# Nanobody mutations at the interface with a DUF6881 protein

The target is a DUF6881 domain-containing protein from Burkholderiaceae.

Target sequence: MIYVCVRWIHAIPSEPVFIYSEIDPDNFELRKVEVCADGRMGLSDGANSDGETMLSTEPLPSLQEIATDPQFVPVEITQEEFEMMWPAALLMRRA

Starting nanobody, numbered sequentially along the chain: QVQLQESGGGLVQPGGSLRLSCAASGFTFSDYDMSWVRQAPGEGREWVSYISSDESTTYYADSVKGRFTIARDNVKNTLYLLMDSLKSDDTAVYYCARHPGSSPLARLIFVFDVWGQGTQVTVSS

All complexes here are computed models, and the binding outcomes are predictions drawn from them rather than measurements.

## R107->L/F112->Y/D113->G

Problem: With the starting nanobody as the reference, what does R107->L/F112->Y/D113->G do in CDR3?

Solution: The mutant ranks worse. In the reference, binder F112 rests on target M54, D113 meets target W8, and R107 grazes target E58. The mutant has no reliable docking position, and the blame cannot be divided among its mutations.

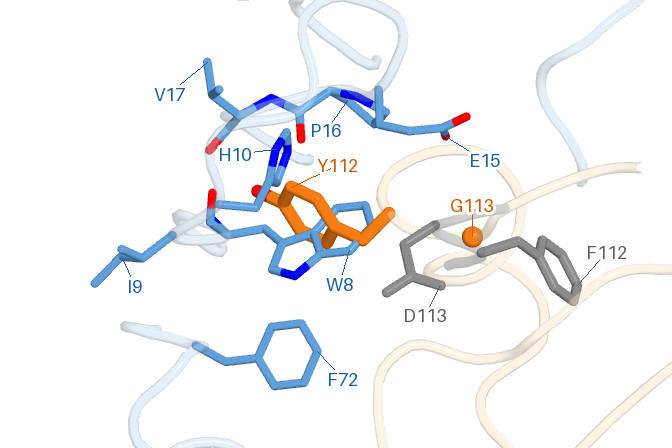
F112->Y/D113->G overlaid on the reference pose near target W8 and E15, with old side chains gray, new ones orange and target residues blue. Throughout, dashed lines are the polar contacts of just the one model drawn; a bond that most other predictions lack is treated as absent in the text.

## P100->H

Problem: How does P100->H in CDR3 fare?

Solution: It is predicted to bind far worse. Proline sits against target W8 and Q71, whereas the histidine mutant cannot be placed with confidence. A larger, polar ring may fit poorly here.

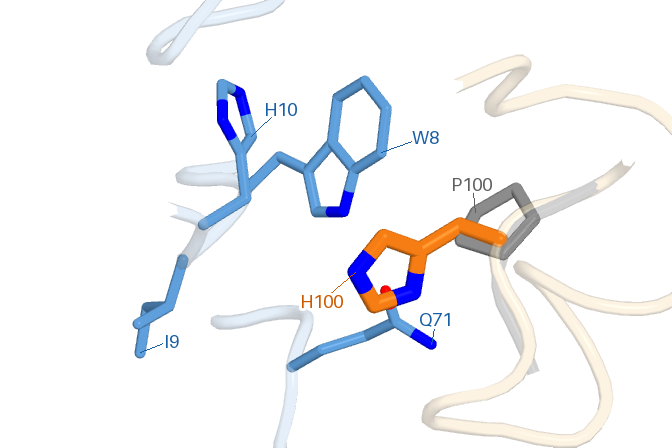
P100->H overlaid on the reference pose beside target W8 and Q71.

## F110->T

Problem: What follows from F110->T in CDR3?

Solution: A much weaker binder is expected. Phenylalanine covers target M54, L55 and S56. The mutant's pose is uncertain, but small, polar threonine probably offers this loop too little hydrophobic surface.

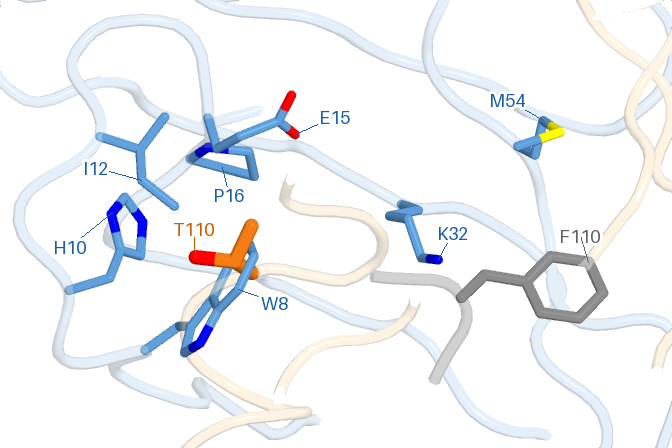
F110->T overlaid on the reference pose, with target W8, K32 and M54.

## L105->I

Problem: Does L105->I, a swap of isomers in CDR3, matter?

Solution: The mutant ranks far better and becomes the reference. Both side chains touch target P61 and I66, but isoleucine trades target E65 for D69 and F72. Binder S103 also gains a hydrogen bond to target D69. Branching closer to the backbone may seat CDR3 more snugly between the target's helix and F72.

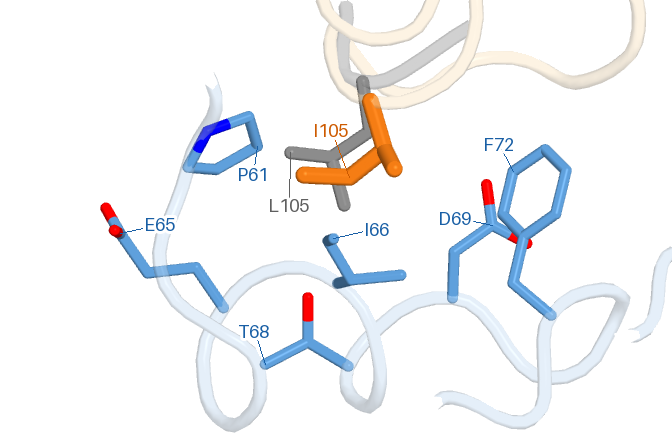
L105->I among target P61, E65, I66, D69 and F72.

## P100->A

Problem: What happens with P100->A in CDR3?

Solution: Predicted binding is far worse. Alanine keeps target W8 but loses Q71. Hydrogen bonds from binder Q39 and S103 to target G51 and D69 also disappear, although binder W47 and Y59 gain contact with target T57 and E58. Proline's rigid ring may hold the loop in a shape that other contacts depend on.

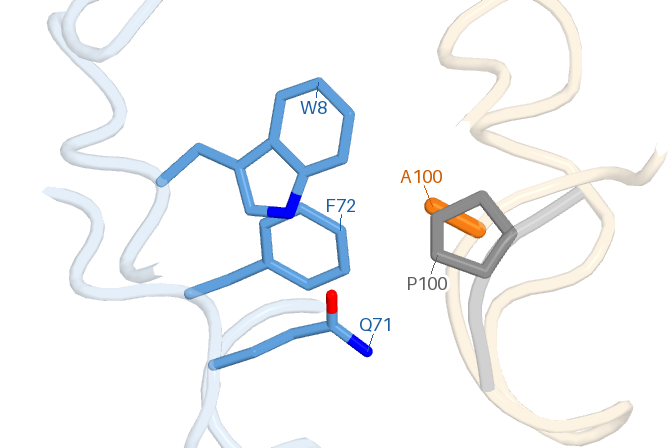
P100->A beside target W8, Q71 and F72.

## Y59->D/F110->S/D113->K

Problem: How does Y59->D/F110->S/D113->K, spanning CDR2 and CDR3, compare?

Solution: It ranks far worse. In the reference, binder F110 lies along target M54 through T57, D113 meets target W8, and Y59 brushes target E58. No dependable complex emerges for the mutant. Serine at 110 recalls the earlier threonine, but either charge change could also contribute.

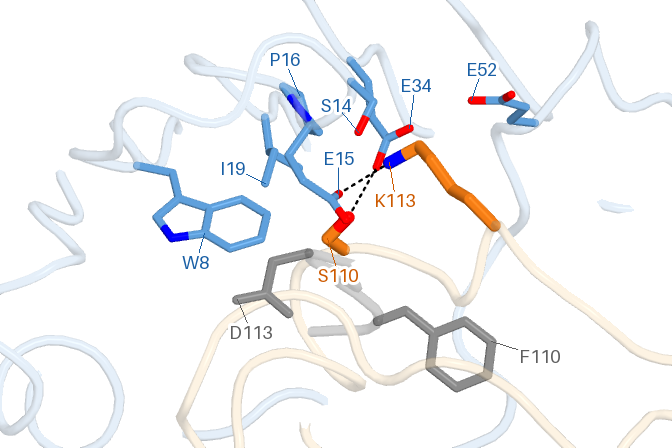
F110->S/D113->K with target W8, E15, E34 and E52.

## L108->S

Problem: What is the effect of L108->S in CDR3?

Solution: The mutant is expected to be a far weaker binder. Serine preserves leucine's backbone hydrogen bond to target S56 and its contact with target P61. The losses lie elsewhere: binder P100 leaves target Q71, F110 leaves target T57, and W115 loses its hydrogen bond to target E15. Leucine's bulk may brace the wider interface.

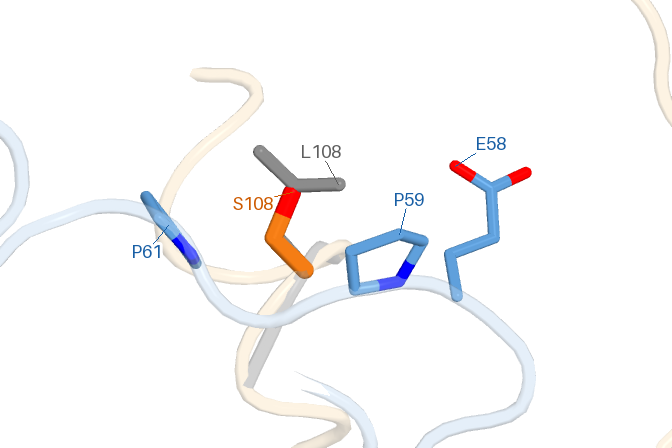
L108->S near target E58, P59 and P61.

## R107->K

Problem: Where does R107->K in CDR3 rank?

Solution: It ranks about the same, so the reference keeps arginine. Arginine now forms a salt bridge with target E58, which lysine hardly reaches. That bridge seems to add little, perhaps because water competes for the charges.

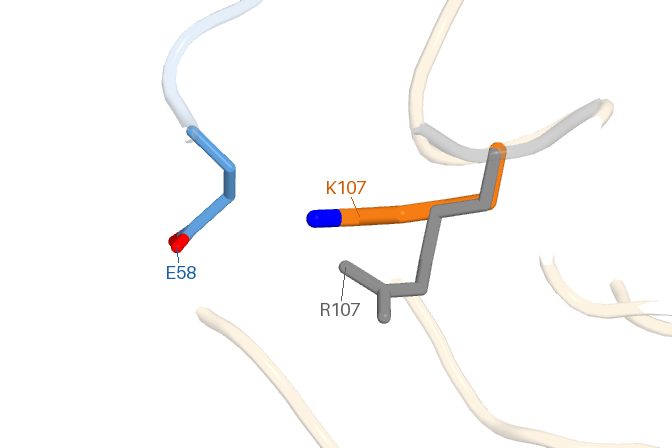
R107->K beside target E58.

## F112->R

Problem: What comes of F112->R in CDR3?

Solution: It is predicted to bind far worse. Phenylalanine lies against target M54, a favorable pairing of aromatic ring and sulfur-bearing side chain. With arginine the docking is unreliable, plausibly because a charge suits this nonpolar contact poorly.

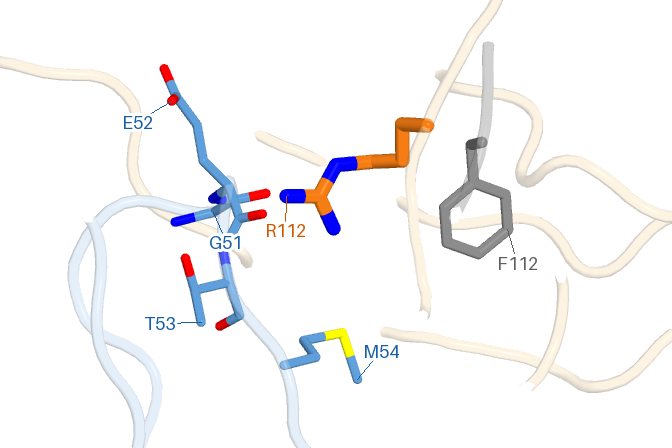
F112->R near target G51, E52 and M54.

## V111->L

Problem: How does V111->L, adding a carbon in CDR3, turn out?

Solution: The mutant ranks far worse. Valine nestles against target W8 and F72, while leucine yields no convincing arrangement. Both are hydrophobic, so size or branching is the likely issue.

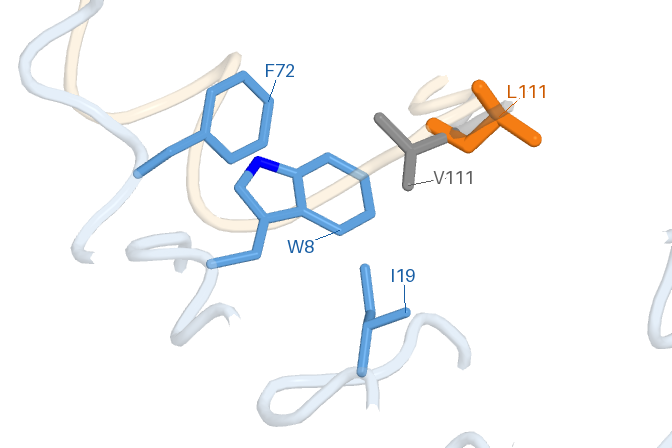
V111->L overlaid on the reference pose among target W8, I19 and F72.

## P100->Y/A106->I/L108->R

Problem: What does P100->Y/A106->I/L108->R do in CDR3?

Solution: The prediction is a much weaker binder. In the reference, binder P100 touches target W8 and Q71, A106 skims target F72, and L108 meets target S56 and P61. Enlarging all three may crowd the interface, but the mutant's placement is uncertain and no single cause is isolated.

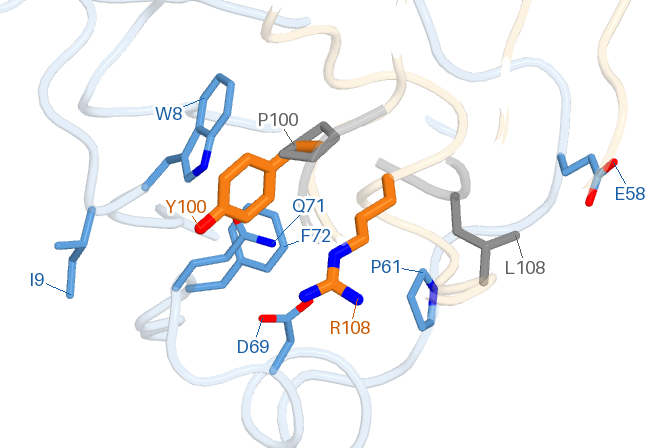
P100->Y/L108->R overlaid on the reference pose near target W8, E58, P61 and Q71.

## L108->V

Problem: How does L108->V in CDR3 compare with the reference?

Solution: It ranks worse. Valine retains the backbone hydrogen bond to target S56 and the contact with P61, and even adds target E58. These contacts do not explain the decline.

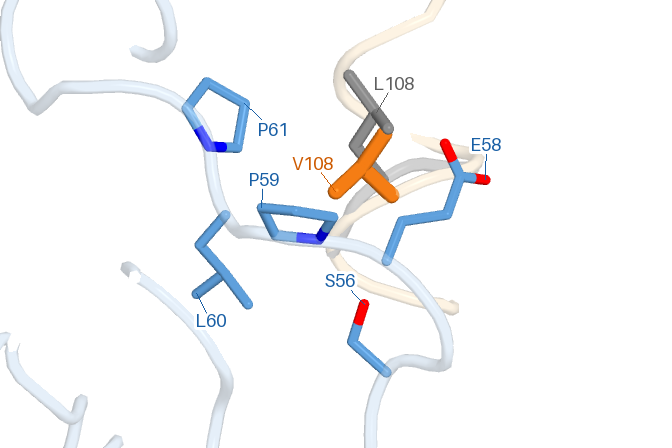
L108->V beside target S56, E58 and P61.

## Y59->H

Problem: What changes with Y59->H in CDR2?

Solution: The mutant is predicted to bind better and becomes the reference. Tyrosine only grazes target E58, whereas histidine settles against it. Binder Y50 gains a hydrogen bond to that glutamate, and binder W47 meets target T57. Binder R107 loses its salt bridge, and Q39 its hydrogen bond to target G51. The smaller ring may let CDR2 approach more closely.

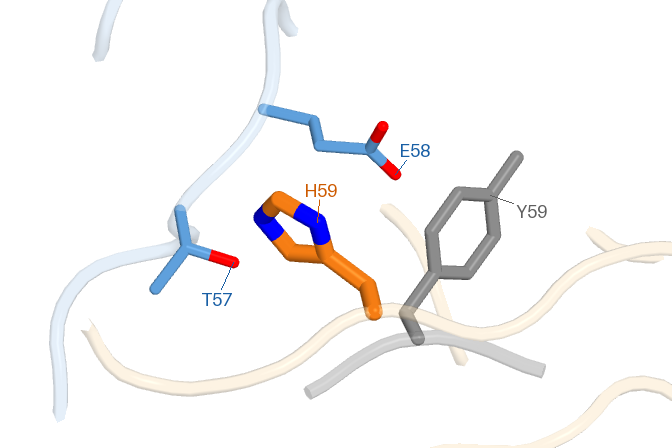
Y59->H beside target T57 and E58.

## L108->I

Problem: What is the result of L108->I in CDR3?

Solution: A weaker binder is expected. Isoleucine keeps leucine's contacts with target S56 and P61 and adds E58. Binder R107 regains its salt bridge to that glutamate, but binder Y50 and H59 lose hold of it, which may be an unfavorable exchange.

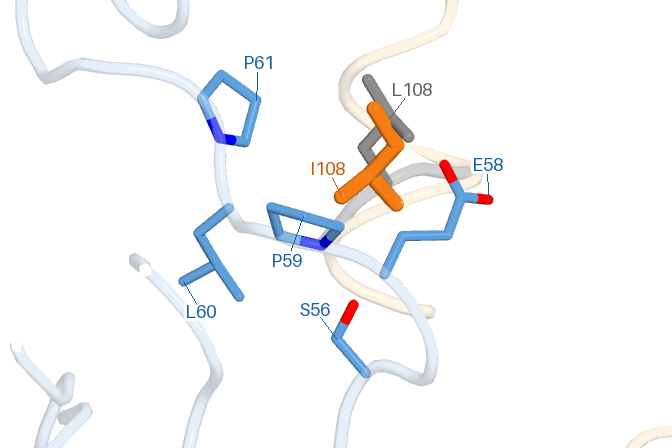
L108->I near target S56, E58 and P61.

## L108->I/I109->L/F110->L

Problem: How does the CDR3 combination L108->I/I109->L/F110->L fare?

Solution: It ranks better, and all three mutations enter the reference. Contacts around target E58 shift as with L108->I alone. Binder L109 keeps the backbone hydrogen bond to target K32 and the contact with F72. Binder L110 holds target S56 but releases L55 and T57, and binder Q39 regains its hydrogen bond to the backbone of target G51.

Since L108->I alone ranks worse, the gain presumably needs one or both of its companions, perhaps because the neighbors repack together.

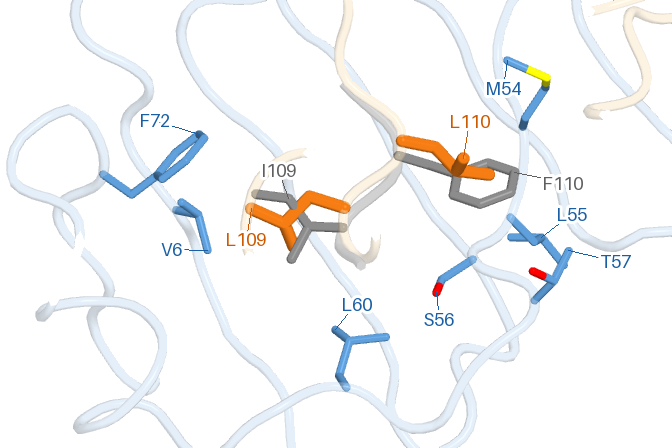
I109->L/F110->L with target L55, S56, T57 and F72.

## S103->N/I105->R/I108->H

Problem: What happens with S103->N/I105->R/I108->H in CDR3?

Solution: Binding is predicted to be far worse. In the reference, binder S103 hydrogen-bonds to target D69, while binder I105 and I108 both lean on target P61. The mutant has no trustworthy pose. Polar replacements may disrupt this hydrophobic cluster, though their effects cannot be separated.

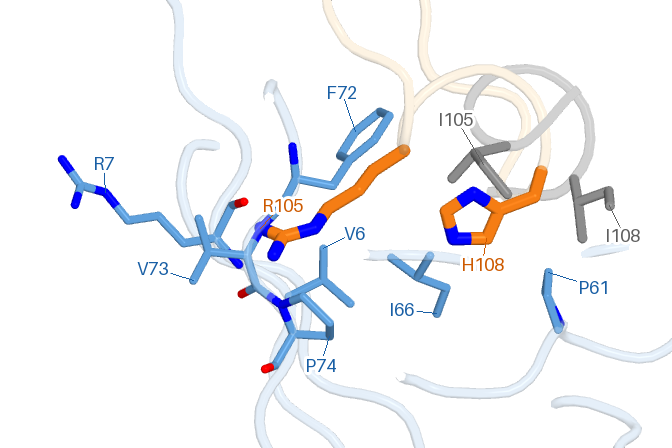
I105->R/I108->H overlaid on the reference pose near target P61, I66 and F72.

## I105->E

Problem: Where does I105->E in CDR3 land?

Solution: It ranks worse. Glutamate still touches target I66 and F72 and picks up E65, but no longer packs against P61 or D69. Its negative charge sits close to that of target D69, so repulsion probably contributes.

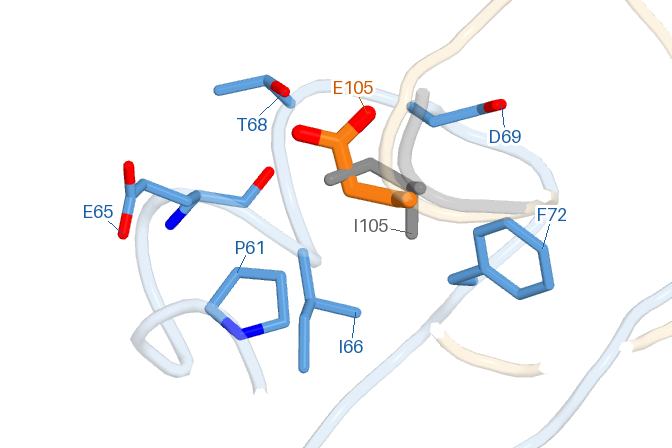
I105->E among target E65, I66, D69 and F72.

## F112->P

Problem: What does F112->P in CDR3 bring?

Solution: The mutant is expected to bind far more weakly. The aromatic ring that rests on target M54 is gone, and the complex cannot be modeled reliably. Proline may also distort the loop's backbone.

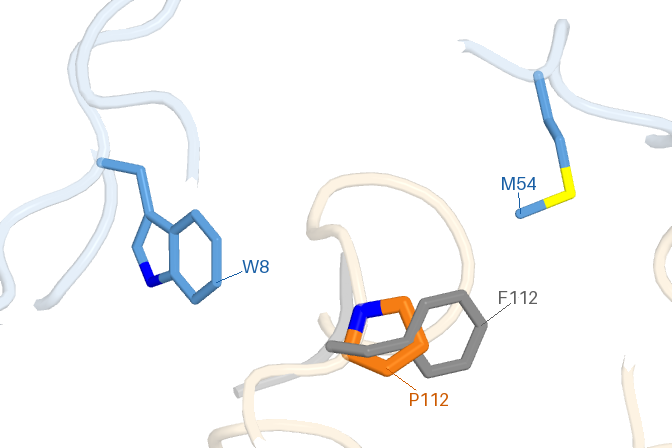
F112->P overlaid on the reference pose beside target W8 and M54.

## What this target wants from a binder

The best design of the series carries Y59->H/L105->I/L108->I/I109->L/F110->L. It ranks far better than the start, and its interface is predicted with confidence.

Final sequence: QVQLQESGGGLVQPGGSLRLSCAASGFTFSDYDMSWVRQAPGEGREWVSYISSDESTTHYADSVKGRFTIARDNVKNTLYLLMDSLKSDDTAVYYCARHPGSSPIARILLVFDVWGQGTQVTVSS

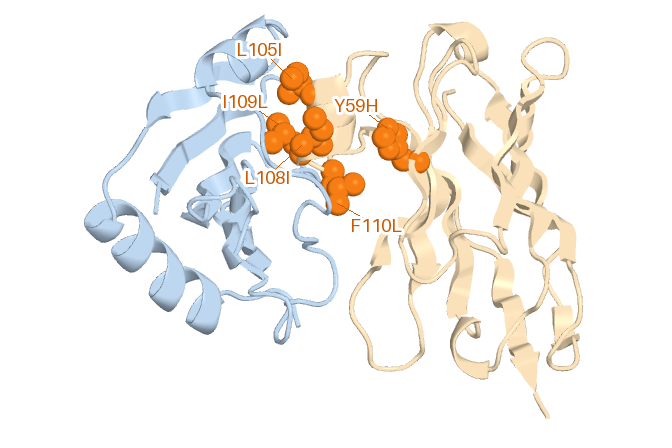
The whole final complex, with the target pale blue, the binder pale orange and side chains that differ from the start as orange spheres.

The predictions favor a hydrophobic, precisely shaped CDR3. Target W8 and F72 are best met by compact side chains, with binder P100 on the tryptophan and V111 touching both. Binder position 105 favors isoleucine against target P61, I66 and F72, and position 112 favors phenylalanine against target M54. Binder positions 108 to 110 favor sizable nonpolar residues and are best judged together: isoleucine at 108 ranks below leucine on its own, yet belongs to the best combination.

Around this core, the models favor histidine over tyrosine at binder position 59 and accept arginine or lysine at 107. Binder S103 hydrogen-bonds to target D69. The framework contributes too, with V37 and R45 against target M54, Q39 and R45 hydrogen-bonded to target G51, and W115 to target E15.

The predictions argue against replacing binder P100 or F112, enlarging V111, putting small polar residues at 108 or 110, or placing a negative charge at 105 beside target D69.